# An antibody Fv against a PilZ domain-containing protein

The antibody covered a surface of the PilZ domain-containing protein where several strands lay beside the end of a helix and the C-terminal tail. This surface offered hydrophobic side chains, scattered charges and exposed backbone. All complexes described here were modeled, and their binding outcomes were predicted rather than measured.

Target sequence: MVGKSVQATMLVPRSNGRGLIFSEVRVVRAFDYPIAGRSFRFAIHPPVAPLGRVAYVISEFKTGRQCGLLHMKAKRRLISAAERHLAEVVRVQGETELVRLIEQTQAEGTLNDY

Starting Fv: VH: QVQLQESGPGLVKPSETLSLTCTVSGFSVSDYNNHWVRQAPGKGLEWLGVIKQDGTTHYNTPFTSRLTISVDTSKNQFSLKLSSVTAADTAVYYCARSHHMAFEHWGQGTLVTVSS VL: EIVLTQSPDFQSVTPKEKVTITCRASQSVGINLHWYQQKPDQSPKLLIKHIALLESGIPSRFSGSGSGTDFTLTINSLEAEDAATYYCQQSFSSIRTFGQGTKLEIK

Predicted starting complex, target first:
Amino acid sequence: MVGKSVQATMLVPRSNGRGLIFSEVRVVRAFDYPIAGRSFRFAIHPPVAPLGRVAYVISEFKTGRQCGLLHMKAKRRLISAAERHLAEVVRVQGETELVRLIEQTQAEGTLNDY
Amino acid sequence: QVQLQESGPGLVKPSETLSLTCTVSGFSVSDYNNHWVRQAPGKGLEWLGVIKQDGTTHYNTPFTSRLTISVDTSKNQFSLKLSSVTAADTAVYYCARSHHMAFEHWGQGTLVTVSS
Amino acid sequence: EIVLTQSPDFQSVTPKEKVTITCRASQSVGINLHWYQQKPDQSPKLLIKHIALLESGIPSRFSGSGSGTDFTLTINSLEAEDAATYYCQQSFSSIRTFGQGTKLEIK
Repeated sequence: MVGKSVQATMLVPRSNGRGLIFSEVRVVRAFDYPIAGRSFRFAIHPPVAPLGRVAYVISEFKTGRQCGLLHMKAKRRLISAAERHLAEVVRVQGETELVRLIEQTQAEGTLNDY
Repeated sequence: QVQLQESGPGLVKPSETLSLTCTVSGFSVSDYNNHWVRQAPGKGLEWLGVIKQDGTTHYNTPFTSRLTISVDTSKNQFSLKLSSVTAADTAVYYCARSHHMAFEHWGQGTLVTVSS
Repeated sequence: EIVLTQSPDFQSVTPKEKVTITCRASQSVGINLHWYQQKPDQSPKLLIKHIALLESGIPSRFSGSGSGTDFTLTINSLEAEDAATYYCQQSFSSIRTFGQGTKLEIK
């Protein structure tokens, strides 16, 4: 069975859009999610800086690209909440297009390895 | 404290198999990607390969037929075997761990001499 | 295979001067370019990851810049302890490679 990685931290790009700025965030949860027969790792972590009432961010692990936001504070159901959000993203974007977007972003360079 | 420590014979005869073990502490060997890097005396760094968290391996092209990297989770170790060695394989061998794509932690290195 | 070519191979420098070391990749490596310092008889030490992100504990006189295929490591005011060999390294490919190294000596 693929070992469940306990990633203590990950790098995420900062939102300013210029330059090489990355922040290190604590990984609260990580999980693998299948899309179109491929497996991608996602992480749930606090936002880099306070963002309204957002409690957690869902990011694609290799690139640190934000894929969603969670407002719940309880940690017990974080993975299932993130999976529900990803299922909605898949419904809206389509599996093939979402895989293409994720892999395109990864091809520009990755921040974290597993 | 994160630590990596190489161990194994310092002298290996030509045509035999070089075998090294990296013992890690401060983390589980299965939670990170783990690498072997070597440096011939007076020369630069040469990446040999990686064993990833899921057990898959990637080897540098010149070594694909001779190199095996494996992991022993119960001992918190990963290992290198390099078959059919020659004098060109004389080097300091390092184990290293990556997390953010770079080699953030290194062992102290161990010299392996290939000589009759 | 992605080849990294450093320049210069060797440089003798005076303390407090600015030092620039370059690394050119044979193809784009995106942001996956890292810098290491190695002192005699020691393991390499990570200085900078992802072009410009300074590793914890590394003095701020070290900086990195560049994009795509052309990268630079800068030491703004050289200290005597900076005498070492410097390597660039790419992790864009599953097959990692290092530059050939740049040796800095104190004049």

Antibody residues carry the prefix HC (heavy chain) or LC (light chain), and residues without a prefix belong to the target. Numbering is sequential along each chain and follows no antibody scheme. In each round, a script applied swaps to the baseline, the best design up to that point.

## The hydrophobic patch and the C-terminal tail

Round 1 combined LC L53I in CDR-L2 with LC F92Y in CDR-L3. The leucine had rested on L11, while the phenylalanine had only grazed A107, E108 and G109. The pair made predicted binding weaker and was dropped. The isoleucine contacted F22 in place of L11, and the tyrosine hydrogen-bonded to the A107 backbone. LC I31 and LC H50 both lost contact with F22, so disturbed packing may have outweighed the new bond.

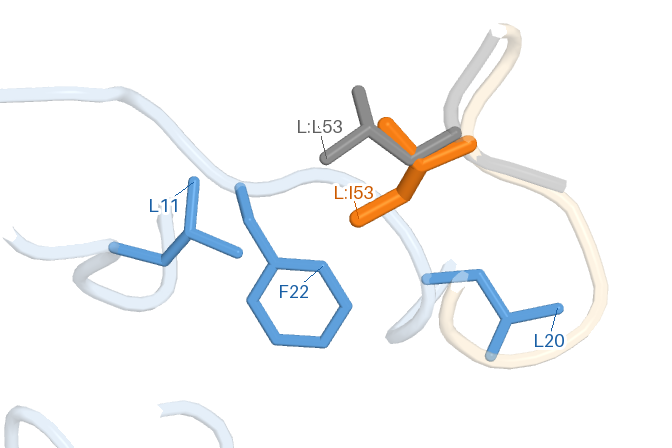
LC L53I is shown near L11, L20 and F22, with the old side chain in gray, the new one in orange and target residues in blue. In every panel, a dashed line is a polar contact in that particular model; the text goes by what most predictions agree on, which may be fewer bonds.

Round 2 paired HC N33H in CDR-H1 with the framework swap LC K49A. The asparagine had hydrogen-bonded to D113 and the Y114 backbone and lain against Y114; the lysine had scarcely reached L11. In the computational screen, the pair was predicted to weaken binding greatly. The variant could not be placed reliably on the target. A bulkier ring may have fitted poorly beside the tail, but neither swap was tested alone.

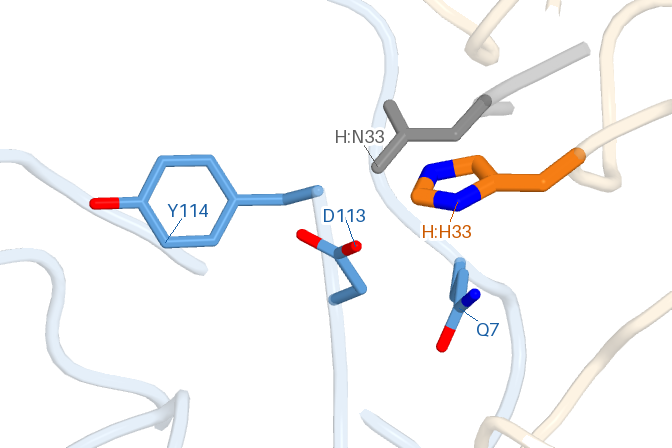
HC N33H is shown with Q7, D113 and Y114.

Round 3 introduced HC Q53N in CDR-H2 and LC N32Y in CDR-L1. The glutamine had hydrogen-bonded to R41 and contacted Y114, and the asparagine had bonded to the T110 backbone. The computed verdict was strongly destabilizing for binding. No dependable binding geometry emerged. Shortening one amide and replacing the other with a large ring could each have broken a hydrogen bond.

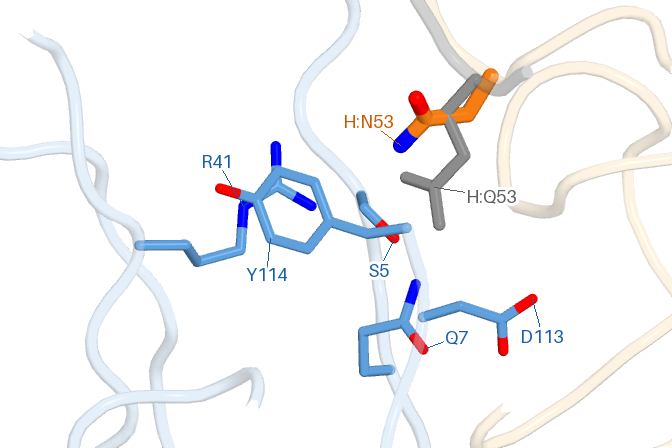
HC Q53N is shown with S5, Q7, R41, D113 and Y114, with the variant superimposed on the earlier design's pose.

Round 4 tested HC Q53E alone, at the same glutamine beside R41 and Y114. The swap made predicted binding much weaker, and the starting design remained the baseline. The modeled arrangement was again uncertain. Glutamate has nearly the shape of glutamine but is charged and lacks its side-chain hydrogen-bond donor. Repulsion from the acidic tail may have exceeded any attraction to R41.

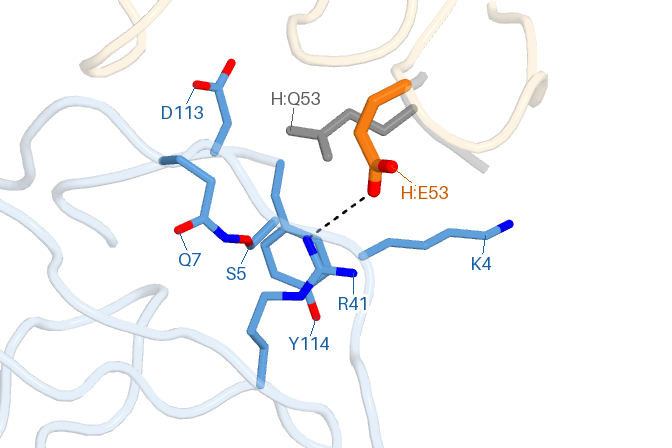
HC Q53E is shown with K4, S5, Q7, R41, D113 and Y114.

## The N-terminal segment and the center of the site

Round 5 combined HC D31N in CDR-H1 with LC F92I. Both original residues had made marginal contacts, the aspartate with K4 and the phenylalanine with A107 through G109. The swaps were predicted to leave binding essentially unchanged and were not kept. The asparagine settled against V6 and the isoleucine brushed A107, while CDR-H3 backbone bonds to D113 were lost. Gains and losses may have canceled.

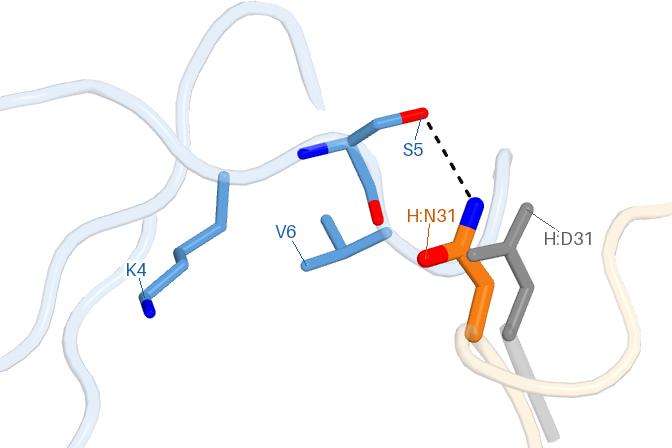
HC D31N is shown with K4, S5 and V6.

Round 6 joined HC M101K in CDR-H3 with LC G30Y in CDR-L1. The methionine had lain along T110, L111, N112 and D113, and the glycine had just reached E108. The modeled verdict was a large loss of binding. The lysine kept a backbone bond to D113 and bonded to T110 but lacked the methionine's packing; the tyrosine covered E108 and G109. Hydrogen bonds from HC Q53 to R41 and HC S98 to D113 also disappeared. Placing a charge in a packed position was a plausible cause, though not an isolated one.

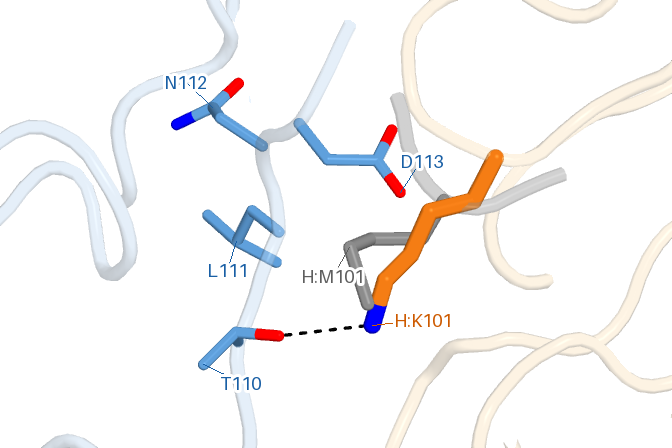
HC M101K is shown with T110, L111, N112 and D113.

Round 7 made two CDR-H3 swaps, HC H99Q and HC F103L. The histidine had hydrogen-bonded to the T9 backbone and, through its own backbone, to D113; the phenylalanine had no persistent target contact. Together they made predicted binding stronger, and the variant became the baseline. The glutamine bonded to T9 and, through its backbone, to Q7, while the leucine stayed off the target. HC D31 engaged S5 and V6, although HC N33 lost its hydrogen bonds to the tail. A better hold on the N-terminal segment may explain the gain, to which either swap could have contributed.

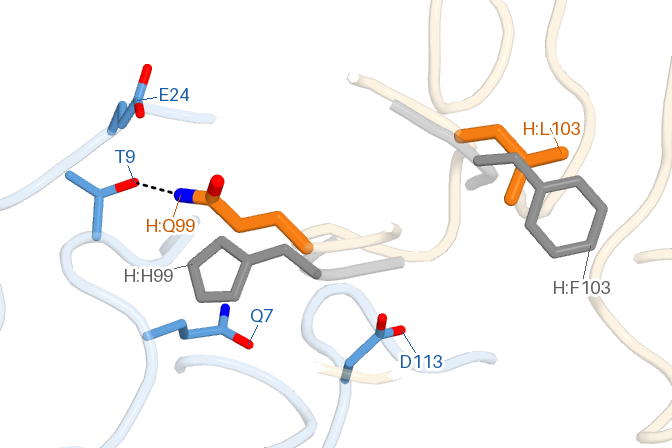
HC H99Q and HC F103L are shown with Q7, T9, E24 and D113.

Round 8 tested LC I31F in CDR-L1, where the baseline's isoleucine had contacted F22 and L111. In the screen, this swap was predicted to strengthen binding, and it was carried forward. The phenylalanine kept both contacts and also reached G109, although LC I51 drew back from L20. The broader ring probably filled the hydrophobic patch more completely.

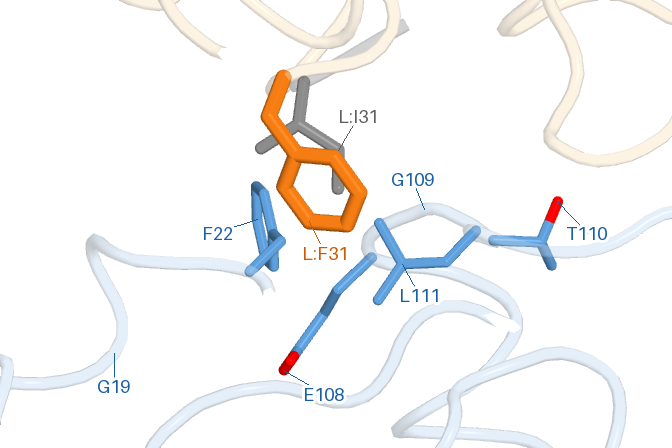
LC I31F is shown with G19, F22 and E108 through L111.

Round 9 applied HC S98T to a CDR-H3 serine that had hydrogen-bonded to D113. The computed verdict was destabilizing for binding, so the serine stayed. The threonine made no lasting target contact, HC Q99 lost contacts with Q7 and D113, and D113 formed salt bridges with HC K52 and LC R96. Branching close to the backbone may have shifted the loop unfavorably.

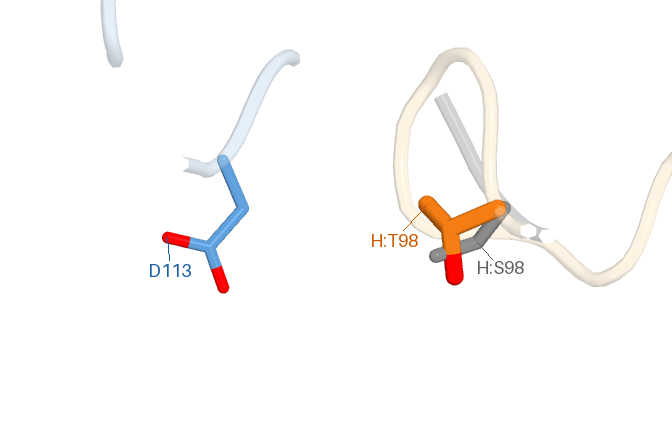
HC S98T is shown with D113.

Round 10 examined HC H100Q. This CDR-H3 histidine had bonded to both the side chain and backbone of T9 and rested against M10, L11 and E24. The swap made predicted binding weaker and was discarded. The glutamine bonded to T9 and E24 but packed only against L11 and lacked the bond to the T9 backbone. The flat ring apparently matched these strands better than a flexible amide did.

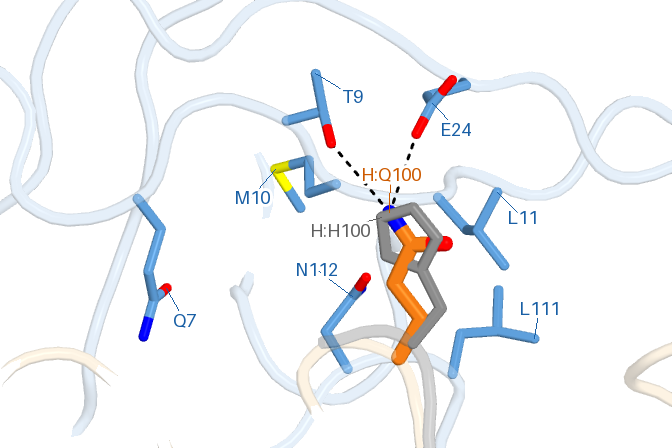
HC H100Q is shown with Q7, T9, M10, L11 and E24.

## The helix end and the flanks of the site

Round 11 combined LC G30R with LC F92Y. The glycine had made only glancing contact with E108, and the phenylalanine had lain on G109. The pair was predicted to strengthen binding and entered the baseline. The arginine formed a salt bridge with E108 and packed along E108 and G109, while the tyrosine kept the G109 contact and bonded to the A107 backbone. At the tail, D113 lost its bond to HC S98 and paired with HC K52. The new polar contacts at the helix end probably helped, though their shares could not be separated.

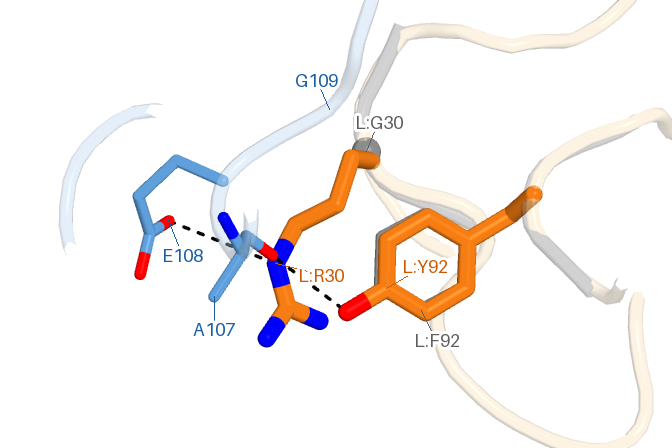
LC G30R and LC F92Y are shown with A107, E108 and G109.

Round 12 tested LC I51Y in CDR-L2, where the isoleucine had only skimmed L20. The modeled verdict was roughly neutral for binding, and the baseline stood. The tyrosine bonded to the L20 backbone and lay against L20 and F22. The contacts did not explain why these additions brought no benefit.

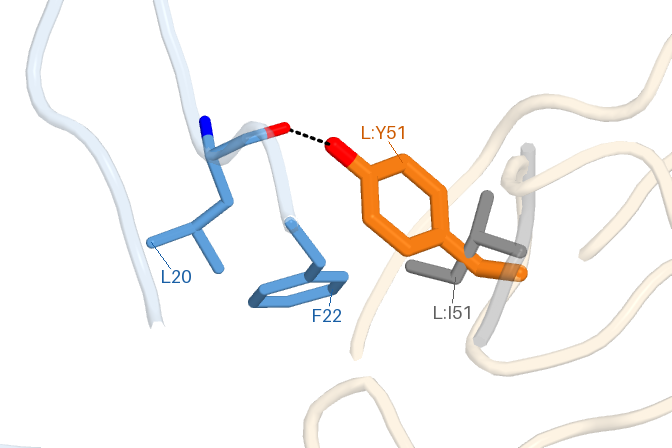
LC I51Y is shown with L20 and F22.

Round 13 restored two starting residues through HC Q99H and LC R30G. The glutamine had engaged Q7 and T9, and the arginine E108 and G109. The reversions made predicted binding much weaker. The histidine bonded only to the T9 backbone, the glycine offered no salt bridge, and CDR-H1 lost contacts with V6, Q7 and A8. Loosening both flanks at once may account for the size of the drop.

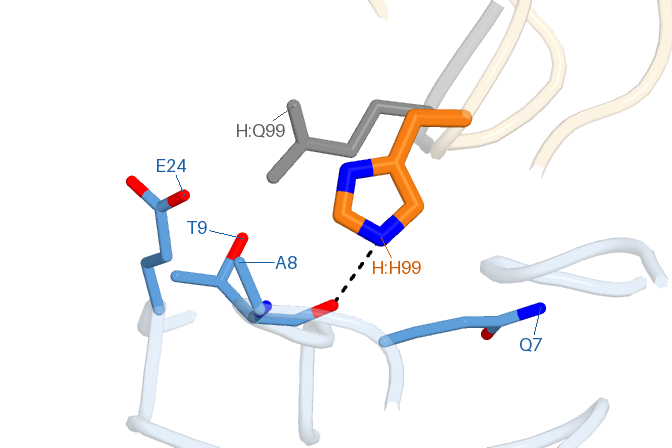
HC Q99H is shown with Q7, A8, T9 and E24.

Round 14 paired HC N33P with LC R30N. By then the asparagine touched D113 and Y114 only lightly, whereas the arginine held its salt bridge to E108. In the screen, the pair was predicted to weaken binding. The proline pressed against D113, the new asparagine bonded to the E108 backbone, and HC K52 lost its hold on D113 and Y114. The missing charge pairs at E108 and D113 offered a likely explanation.

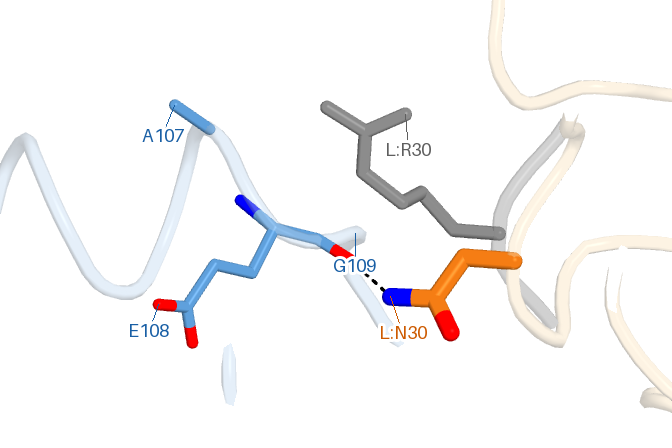
LC R30N is shown with A107, E108 and G109.

Round 15 combined HC Y32N in CDR-H1 with LC K49R. The tyrosine had rested on Q7 and bonded to the A8 backbone, and the lysine had grazed L11. The computed verdict was strongly destabilizing for binding. The arginine settled onto L11, but the asparagine made no sustained contact, and neighboring HC D31 lost interactions with S5, V6 and Q7. The tyrosine may have steadied this whole segment, although its replacement was not tested alone.

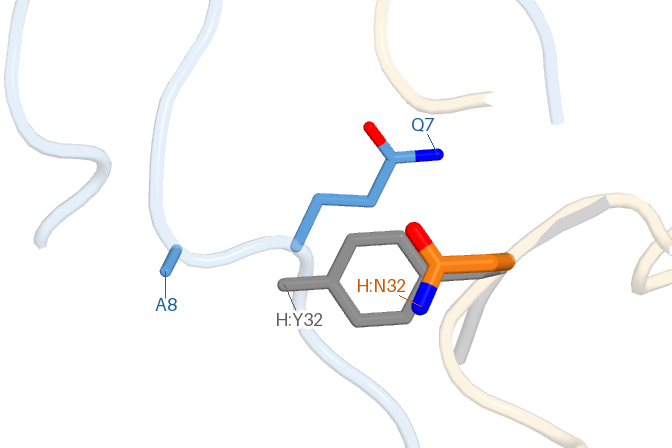
HC Y32N is shown with Q7 and A8.

Round 16 brought together HC H100Q and LC R30G. The histidine had covered T9 through L11 and E24, and the arginine had paired with E108. These swaps made predicted binding far weaker. The glutamine again bonded to T9 and E24 with its packing confined to L11, and the glycine had no stable contact. The larger penalty than in round 10 suggested a contribution from the arginine, although the baselines differed.

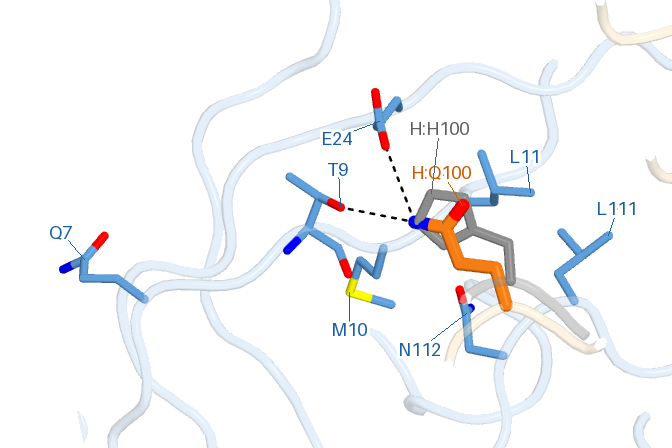
HC H100Q is shown with T9, M10, L11, E24, L111 and N112.

Round 17 introduced LC R30K and LC F31T. The arginine had engaged E108 and G109, and the phenylalanine had spanned L20, F22 and G109 through L111. The pair was predicted to weaken binding and was not adopted. The lysine preserved the salt bridge and packing, whereas the threonine merely brushed L20. Loss of the aromatic ring was therefore the likelier cause, consistent with round 8.

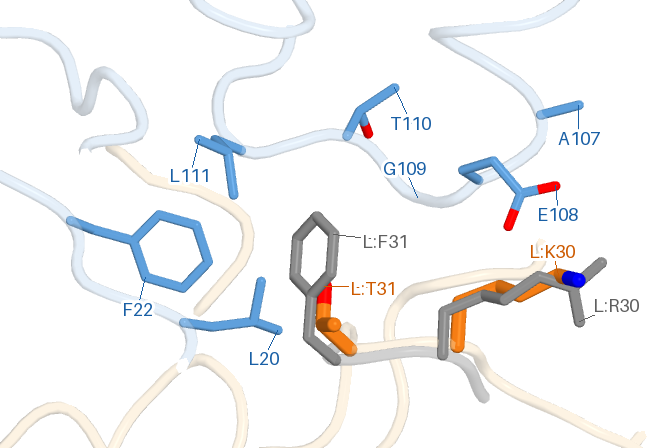
LC R30K and LC F31T are shown with L20, F22 and A107 through L111.

## The interface as a whole

The best design was the one from round 11, carrying HC H99Q, HC F103L, LC G30R, LC I31F and LC F92Y. It was predicted to bind far better than the starting Fv, and its interface was modeled with confidence.

Final Fv: VH: QVQLQESGPGLVKPSETLSLTCTVSGFSVSDYNNHWVRQAPGKGLEWLGVIKQDGTTHYNTPFTSRLTISVDTSKNQFSLKLSSVTAADTAVYYCARSQHMALEHWGQGTLVTVSS VL: EIVLTQSPDFQSVTPKEKVTITCRASQSVRFNLHWYQQKPDQSPKLLIKHIALLESGIPSRFSGSGSGTDFTLTINSLEAEDAATYYCQQSYSSIRTFGQGTKLEIK

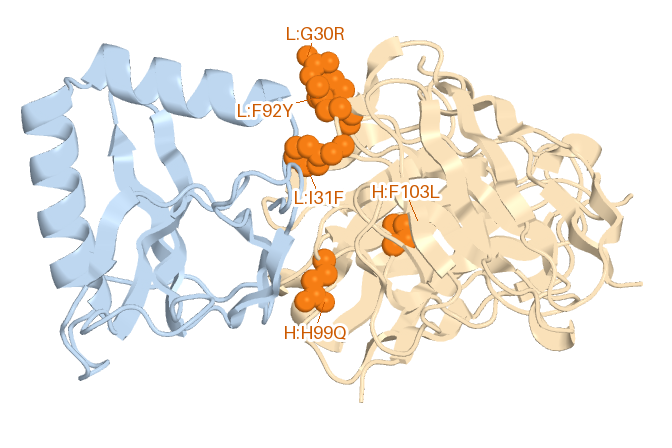
The final complex is shown with the target in pale blue, the antibody in pale orange and side chains that differ from the start as orange spheres.

On the light chain, the predictions favored an aromatic ring at LC 31 over the patch formed by L20, F22 and L111, the only gain traced to a single swap. They also favored a long, positive side chain at LC 30 facing E108, together with a tyrosine at LC 92 reaching the A107 backbone.

On the heavy chain, the favored design held the segment from Q7 to L11 with HC Y32, HC H100 and HC Q99, the last introduced alongside HC L103. It met the tail with a nonpolar methionine at HC 101, a lysine at HC 52 opposite D113 and a neutral glutamine at HC 53 between R41 and Y114.

The predictions argued against an acid at HC 53, a branched threonine in place of HC S98 and an amide in place of the HC H100 ring. Paired swaps also cast doubt on a charge at HC 101, histidine or proline at HC 33, and small polar residues at HC 32 or LC 31. Extra contacts alone, as at LC 51, did not ensure a gain; the models favored holding the N-terminal segment, hydrophobic patch, helix end and tail together.